The target is glutathione peroxidase from Hamiltosporidium.

Target sequence: MDINSIYAFSAKDKKGRTIKFKDFHGKVLVIVNVASMCGLAAKTYQNLADILERYYEDGLRILLFPCIQFLNKDTANLVKIGEQVNEYSERFILFNKIDISGKNTHDLYKYLIEKSPVWFKGVALSNFTKFLVDKDGKILHRYAANEYIKVDDIRLMEALSQTQKYNSV

Starting binder sequence: MTKEERKERYDALLAAFRAQGEAKREEFRQALAAGRPEEEVDLEIAEFAERFNETHTPIVDASGLDDEDRNLLYVEIESILLAVGR

Backbone model:
């Protein structure tokens, strides 16, 4: 129904099972394209783990999408990637690898790029770019790869406190 | 290049990128303060960001820096451009 949200899409998890994003309705999402061989990885995973463990019970979920387009020789060993991220938190949701640029860009990332605020459209993605998505599946904000999400980030806090309109009338 | 020459090259590119970004950020801020429609300015920001990437990615590619330093510059470009729109 809501074609202007992420809920129209799905992606394969690390085991190849289809995960429908509509099943995240009512959750706040942080969507991150990740790479195992980037110097930003350790600090990024620690930051994301800190907020995930802090707000998991408040409805925060973090979706990780491995992308090898920036690493010519990355073999995308999902077991190794899963072991790496699990050192920081077992609550990350790790998906199968995807493309985030070019002809074969995954539909979720086509949507994230096209439907985010207009000023984001001209800004190229990096490894560890982050998208904040509200409880209705709408894109709220984009964080640069070297930008970390503070525990008291105002956009995160506003998203977590969001009340479903249909329940409050 | 020596270690010192690489650092100088990196710092010079980053300083130039930051200076260009801040100049446009101030220009867009002034346009909004002067009452230009937000939707119009947002489109101009998006166009600026796209051209900035097109202009500067080849400069980073041809810089002579190693992969790690080039990747850090691409990340800094993202950070600069997202700040322009804020």
């Amino acid at each position: 129904m809501d074609i202007n949200s992420i809920y129209a899409f799905s992606a394969k998890d690390k085991k190849g099972r289809t995960i429908k994003f509509k099943d995240f309705h009512g959750k706040v999402l942080v969507i991150v394209n990740v790479a195992s061989m980037c110097g930003l990885a350790a600090k990024t995973y620690q930051n994301l783990a800190d907020i995930l463990e802090r707000y998991y019970e408040d409805g925060l979920r973090i979706l990780l999408f491995p992308c090898i387009q920036f690493l010519n020789k990355d073999t995308a060993n999902l077991v190794k990637i899963g072991e790496q991220v699990n050192e920081y938190s077992e609550r990350f949701i790790l998906f199968n690898k995807i493309d985030i640029s070019g002809k074969n860009t995954h539909d979720l990332y086509k949507y994230l790029i096209e439907k985010s605020p207009v000023w984001f459209k001209g800004v190229a993605l990096s490894n560890f770019t982050k998208f904040l998505v509200d409880k209705d599946g709408k894109i709220l904000h984009r964080y640069a790869a070297n930008e970390y999400i503070k525990v008291d980030d105002i956009r995160l806090m506003e998203a977590l406190s969001q009340t479903q309109k249909y329940n409050s009338v | 290049m020596t270690k010192e020459e690489r650092k100088e090259r990196y710092d010079a590119l980053l300083a130039a990128f930051r200076a260009q970004g801040e100049a446009k950020r101030e220009e867009f801020r002034q346009a909004l303060a002067a009452g230009r429609p937000e939707e119009e300015v947002d489109l101009e920001i998006a166009e600026f960001a796209e051209r900035f990437n097109e202009t500067h990615t080849p400069i980073v590619d041809a810089s002579g820096l190693d992969d790690e330093d080039r990747n850090l510059l691409y990340v800094e470009i993202e950070s600069i451009l997202l700040a322009v729109g804020r």

All structures and binding outcomes described here are computed predictions, not measurements.

## Round 1: I45V

Is the binder mutation I45V likely to hurt the interaction? No, predicted binding stays about the same, and the starting design remains the reference, the best so far. Ile45, in the binder's second helix, rests against target Trp119. The smaller valine keeps that hydrophobic contact, which may be why little changes.

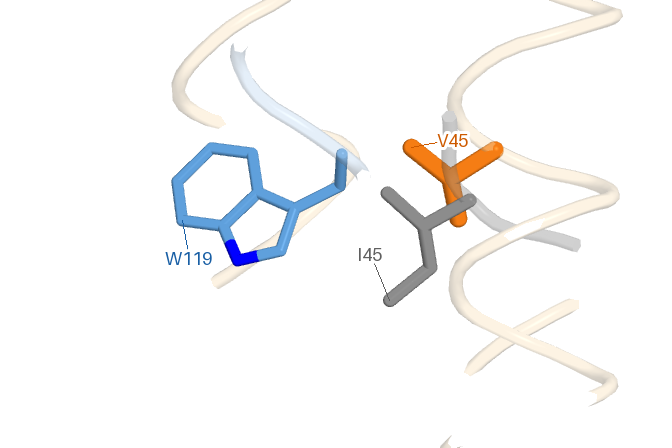
I45V beside target Trp119, with the old side chain gray, the new one orange and the target blue. The close-ups each come from a single predicted structure, whose polar contacts are dashed; the description keeps to bonds found in a majority of the models.

## Round 2: D42L, I45L, A49R, G85W

Do D42L, I45L, A49R and G85W together improve or spoil binding? They are predicted to spoil it badly and are dropped. In the reference, binder Asp42 and Ile45 lie against target Trp119, loop residue Gly85 grazes it, and binder Ala49 meets target Gly122. The variant cannot be placed reliably. Bulky arginine and tryptophan might crowd this patch, but no single mutation can be blamed.

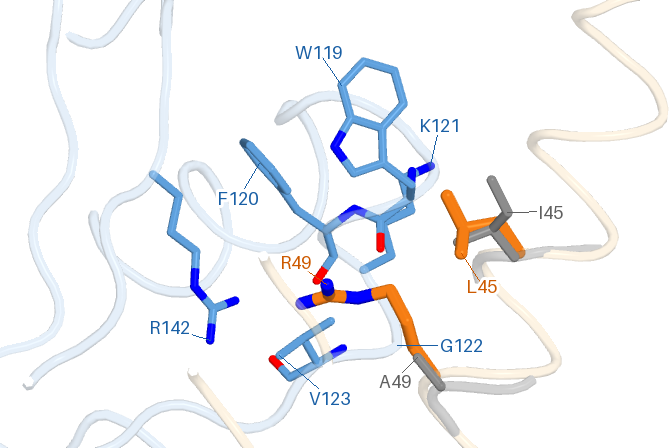
A49R and I45L, overlaid on the earlier pose, near target Trp119 and Gly122.

## Round 3: D42Y, I45K, E50R, N53T

Where does a variant with D42Y, I45K, E50R and N53T stand? Far behind the reference in predicted binding, so it is discarded. These second-helix mutations replace the binder's Asp42 and Ile45 on target Trp119, Glu50 near target Gly122, and Asn53, which hydrogen-bonds to that glycine's backbone. No dependable pose emerges to show which change matters.

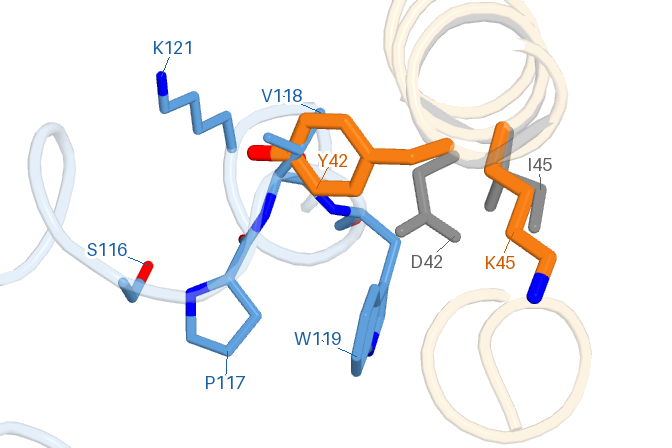
D42Y and I45K, overlaid on the earlier pose, near target Val118, Trp119 and Lys121.

## Round 4: G85D

Is G85D harmful or helpful? Very harmful, the prediction says, and the reference stays. Binder Gly85 only brushes target Trp119, yet aspartate leaves the binder without a settled position. A charge may be unwelcome beside that aromatic ring, or the loop may need glycine's flexibility.

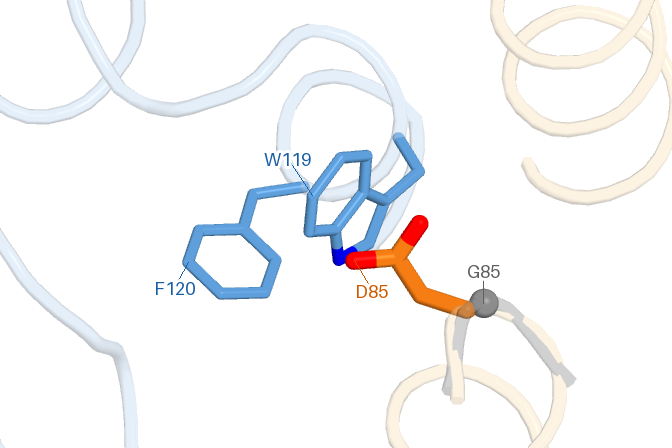
G85D, overlaid on the earlier pose, beside target Trp119 and Phe120.

## Round 5: E50R

Does E50R favour or disfavour binding? It favours predicted binding, and this variant becomes the reference. The mutation reverses a charge on the binder's second helix, but both side chains merely skim target Gly122, so the contacts do not explain the gain. E50R also appears in round 3, showing that a losing combination can hide a useful mutation.

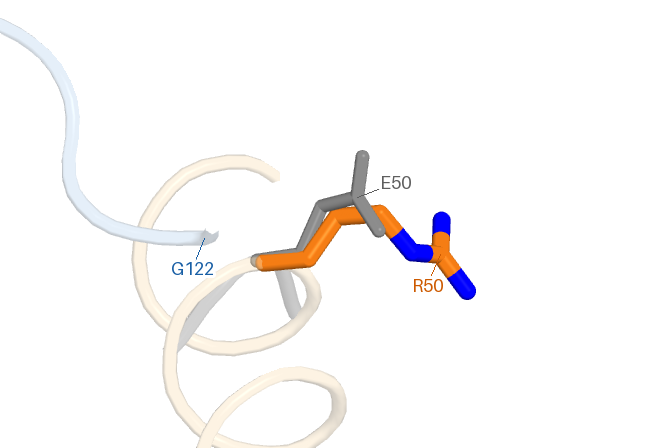
E50R beside target Gly122.

## Round 6: D42Y

Is D42Y likely to hurt the interaction? Yes, modelled binding worsens, so aspartate stays. Binder Asp42 touches target Val118 and Trp119, whereas tyrosine keeps only Trp119. The larger ring may fit this spot less well, and a hydrogen bond gained between binder Arg86 and the backbone of target Arg142 apparently does not compensate.

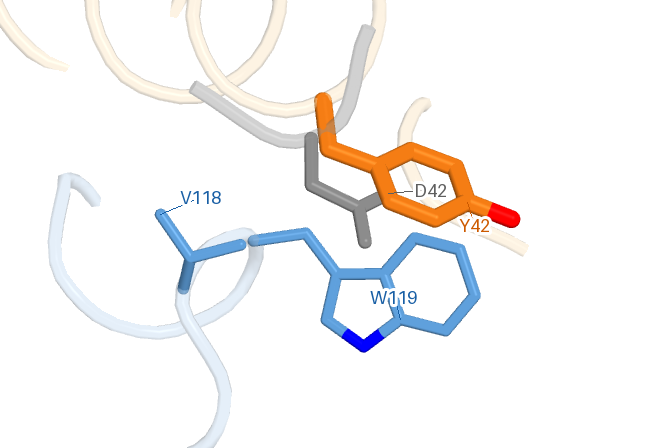
D42Y beside target Val118 and Trp119.

## Round 7: N53L

Does N53L tend to improve or spoil binding? It is expected to spoil it severely and is not kept. Binder Asn53 hydrogen-bonds to the backbone of target Gly122, while the leucine variant has no trustworthy pose. Leucine is similar in size but lacks the amide, suggesting that this bond helps anchor the second helix.

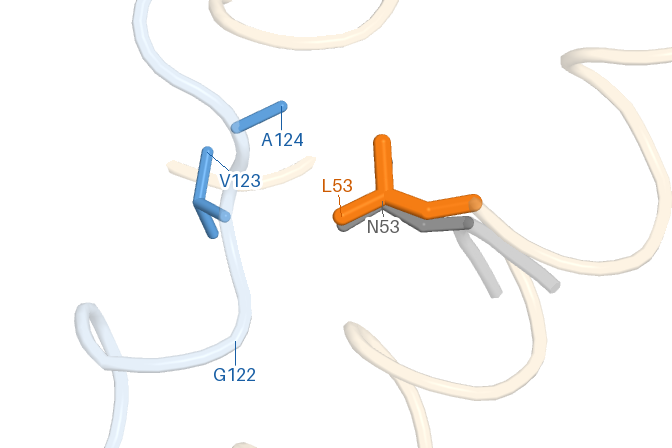
N53L beside target Gly122, Val123 and Ala124.

## Round 8: L43Y, E76R, S79A, L82H

Where do L43Y, E76R, S79A and L82H leave the binder? Far behind in computed binding, so the reference holds. Leu82, in the binder's third helix, nestles among target Phe120, Val123 and Arg142 through Ala144, while the other replaced residues make only glancing contact. The more polar histidine might disturb that packing, but the variant's placement is uncertain and the causes cannot be separated.

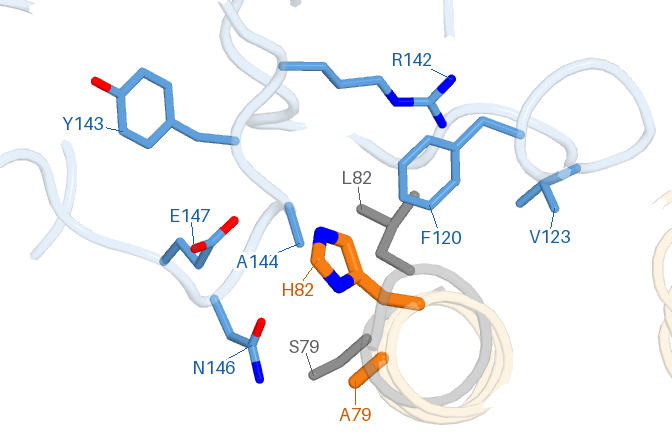
L82H and S79A near target Phe120, Val123, Ala144 and Asn146.

## Round 9: N71D

Is N71D harmful or helpful? Neither, judging by the prediction, and the reference is unchanged. Asn71, in the binder's third helix, hardly reaches target Met37, whereas aspartate forms a salt bridge with target Lys73. That pairing may only just repay the cost of pulling both charges from water.

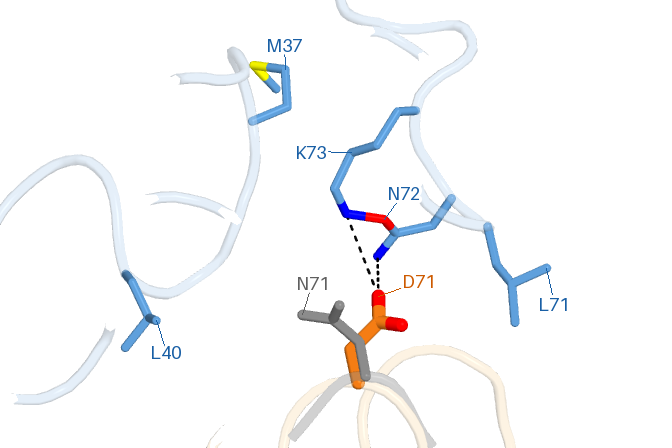
N71D near target Met37, Leu71 and Lys73.

## Round 10: N71Y, Y74T, V75Q, E78Q

Do N71Y, Y74T, V75Q and E78Q favour or disfavour binding? They strongly disfavour predicted binding and are set aside. Binder Glu78 forms a salt bridge with target Arg142 and hydrogen-bonds to target Ser126, Thr129 and the Ala145 backbone. Glutamine trades this network for a bond to the backbone of target Ala124.

Binder Gln75 also loses valine's contact with target Asn146, and binder Thr74 has no lasting partner, although binder Tyr71 gains target Phe70, Leu71 and Asn127. The lost glutamate network is a plausible cause, though it is not tested alone.

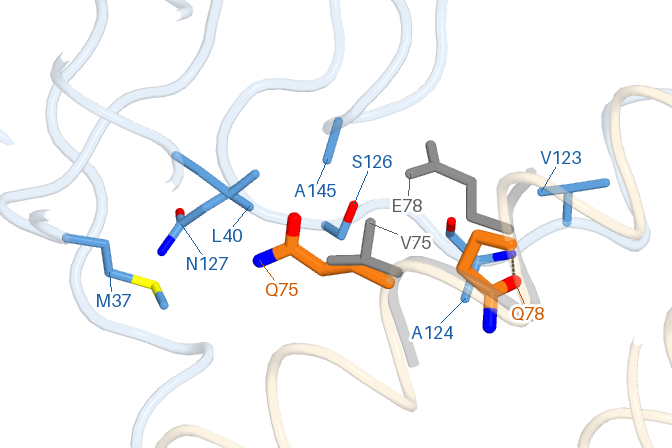
E78Q and V75Q near target Val123, Ala124, Ser126 and Ala145.

## Round 11: S79T

Is S79T likely to hurt the interaction? Yes, predicted binding declines, and serine stays. Ser79, in the binder's third helix, lightly touches target Ala144 and Asn146, while threonine hydrogen-bonds to that asparagine. The contacts alone do not explain the decline, but threonine's branched side chain may suit this helical site poorly.

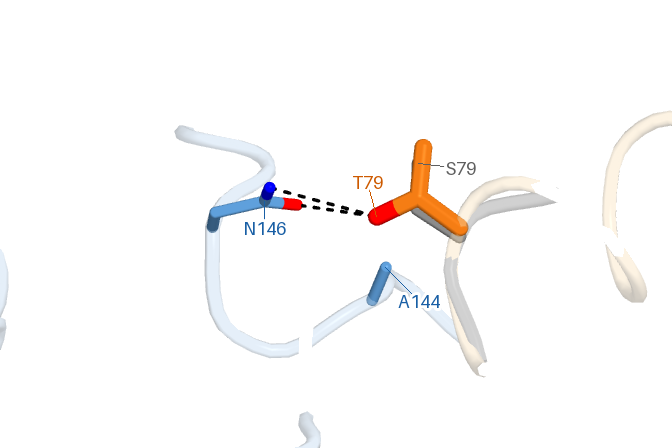
S79T beside target Ala144 and Asn146.

## Round 12: I45M, A49N, N71D, L82S

Do I45M, A49N, N71D and L82S improve or spoil binding? They improve it in the model, and all four enter the reference. Binder Met45 keeps the contact with target Trp119, and binder Asn49 swaps alanine's contact with target Gly122 for a hydrogen bond to the Trp119 backbone. Binder Asp71 now leans on target Leu71.

Binder Ser82 gives up most of leucine's packing but retains target Phe120 and hydrogen-bonds to target Glu147. The backbone of binder Arg86 also gains a bond to target Arg155. The new polar contacts may account for the gain, but credit belongs to the group.

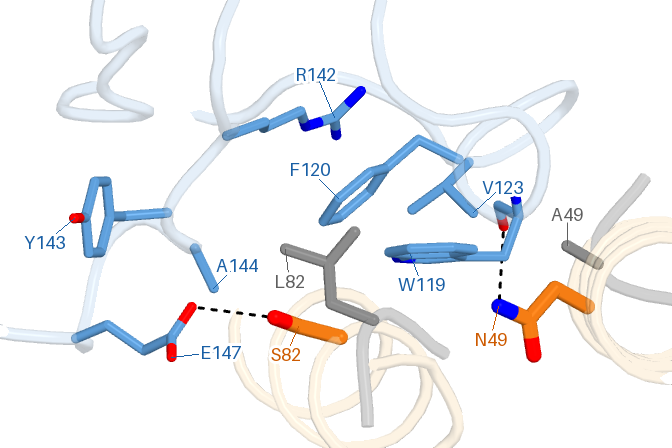
L82S and A49N near target Trp119, Phe120 and Glu147.

## Round 13: S82E

Where does the S82E variant stand? Far behind the reference in predicted binding, so serine is retained. Binder Ser82 hydrogen-bonds to target Glu147, whereas glutamate yields no convincing pose. Its longer, negatively charged side chain probably repels that same target residue.

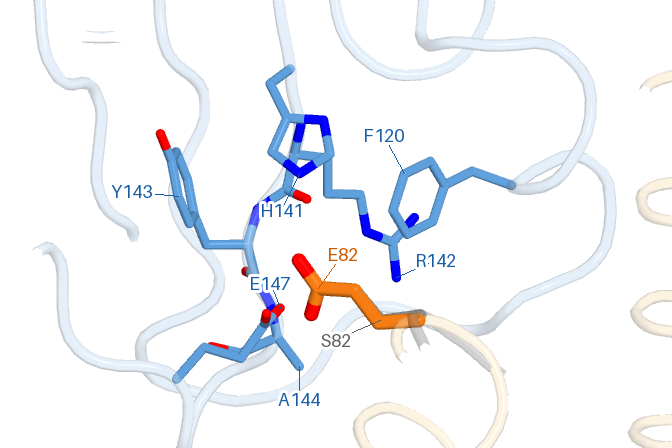
S82E, overlaid on the earlier pose, near target Phe120, Arg142 and Glu147.

## Round 14: M45H, Y74A, V75F, R86K

Are M45H, Y74A, V75F and R86K harmful or helpful? Very harmful to modelled binding, and none is kept. In the reference, binder Met45 and Arg86 contact target Trp119, binder Val75 sits against target Ala145 and Asn146, and binder Tyr74 grazes target Ser126. Phenylalanine may be too large for valine's place, but with several changes and no reliable pose, that remains a guess.

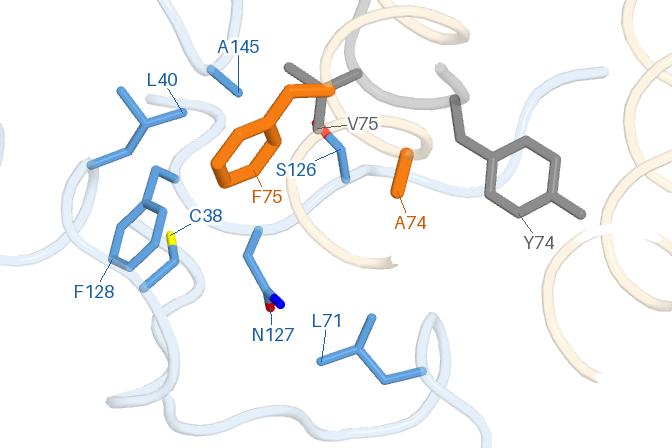
V75F and Y74A near target Leu40, Ser126 and Ala145.

## Round 15: S79G

Does S79G favour or disfavour binding? It favours computed binding and gives a new reference. Binder Ser79, which by now hydrogen-bonds to target Asn146, becomes a glycine that scarcely meets it or target Ala144. Elsewhere, binder Asp67 and Arg70 gain contact with target Leu71, and binder Asp71 bonds to that leucine's backbone. Removing the side chain may let the third helix settle better, consistent with the setback from the larger threonine.

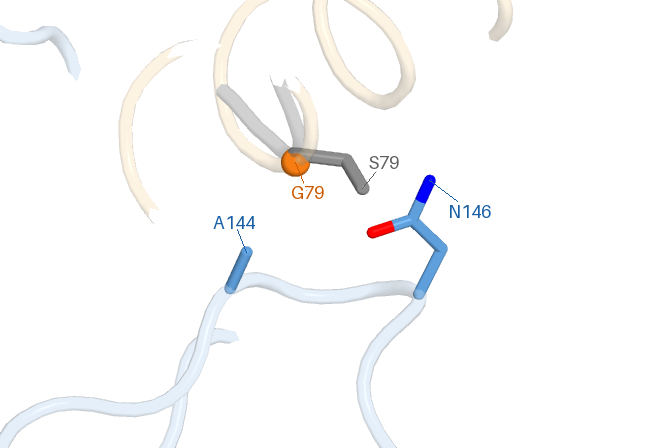
S79G beside target Ala144 and Asn146.

## What the predictions favour

The best design carries I45M, A49N, E50R, N71D, S79G and L82S. It is predicted to bind far better than the start, with a confidently modelled interface.

Final binder sequence: MTKEERKERYDALLAAFRAQGEAKREEFRQALAAGRPEEEVDLEMAEFNRRFNETHTPIVDASGLDDEDRDLLYVEIEGILSAVGR

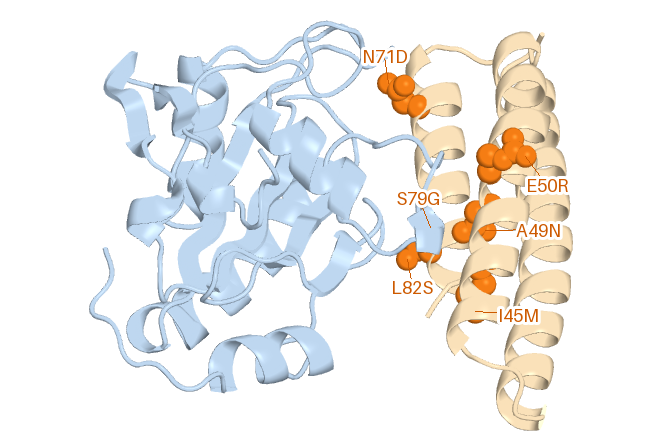
The final complex, with the target pale blue, the binder pale orange and side chains that differ from the start as orange spheres.

On the binder's second helix, the predictions favour a hydrophobic side chain at 45 and aspartate over tyrosine at 42, both against target Trp119. Asparagines at 49 and 53 bond to the target backbone, with the clearer evidence for 53. Arginine at 50 helps for reasons the contacts leave open.

On the third helix, the favoured design keeps Glu78 in its polar network with target Ser126, Thr129 and Arg142, and a compact valine at 75. It pairs binder Asp71 with target Leu71, places glycine at 79, and offers target Glu147 a small hydrogen-bond donor at 82.

The predictions argue against leucine at binder position 53, threonine at 79, and acidic side chains at 82 or 85.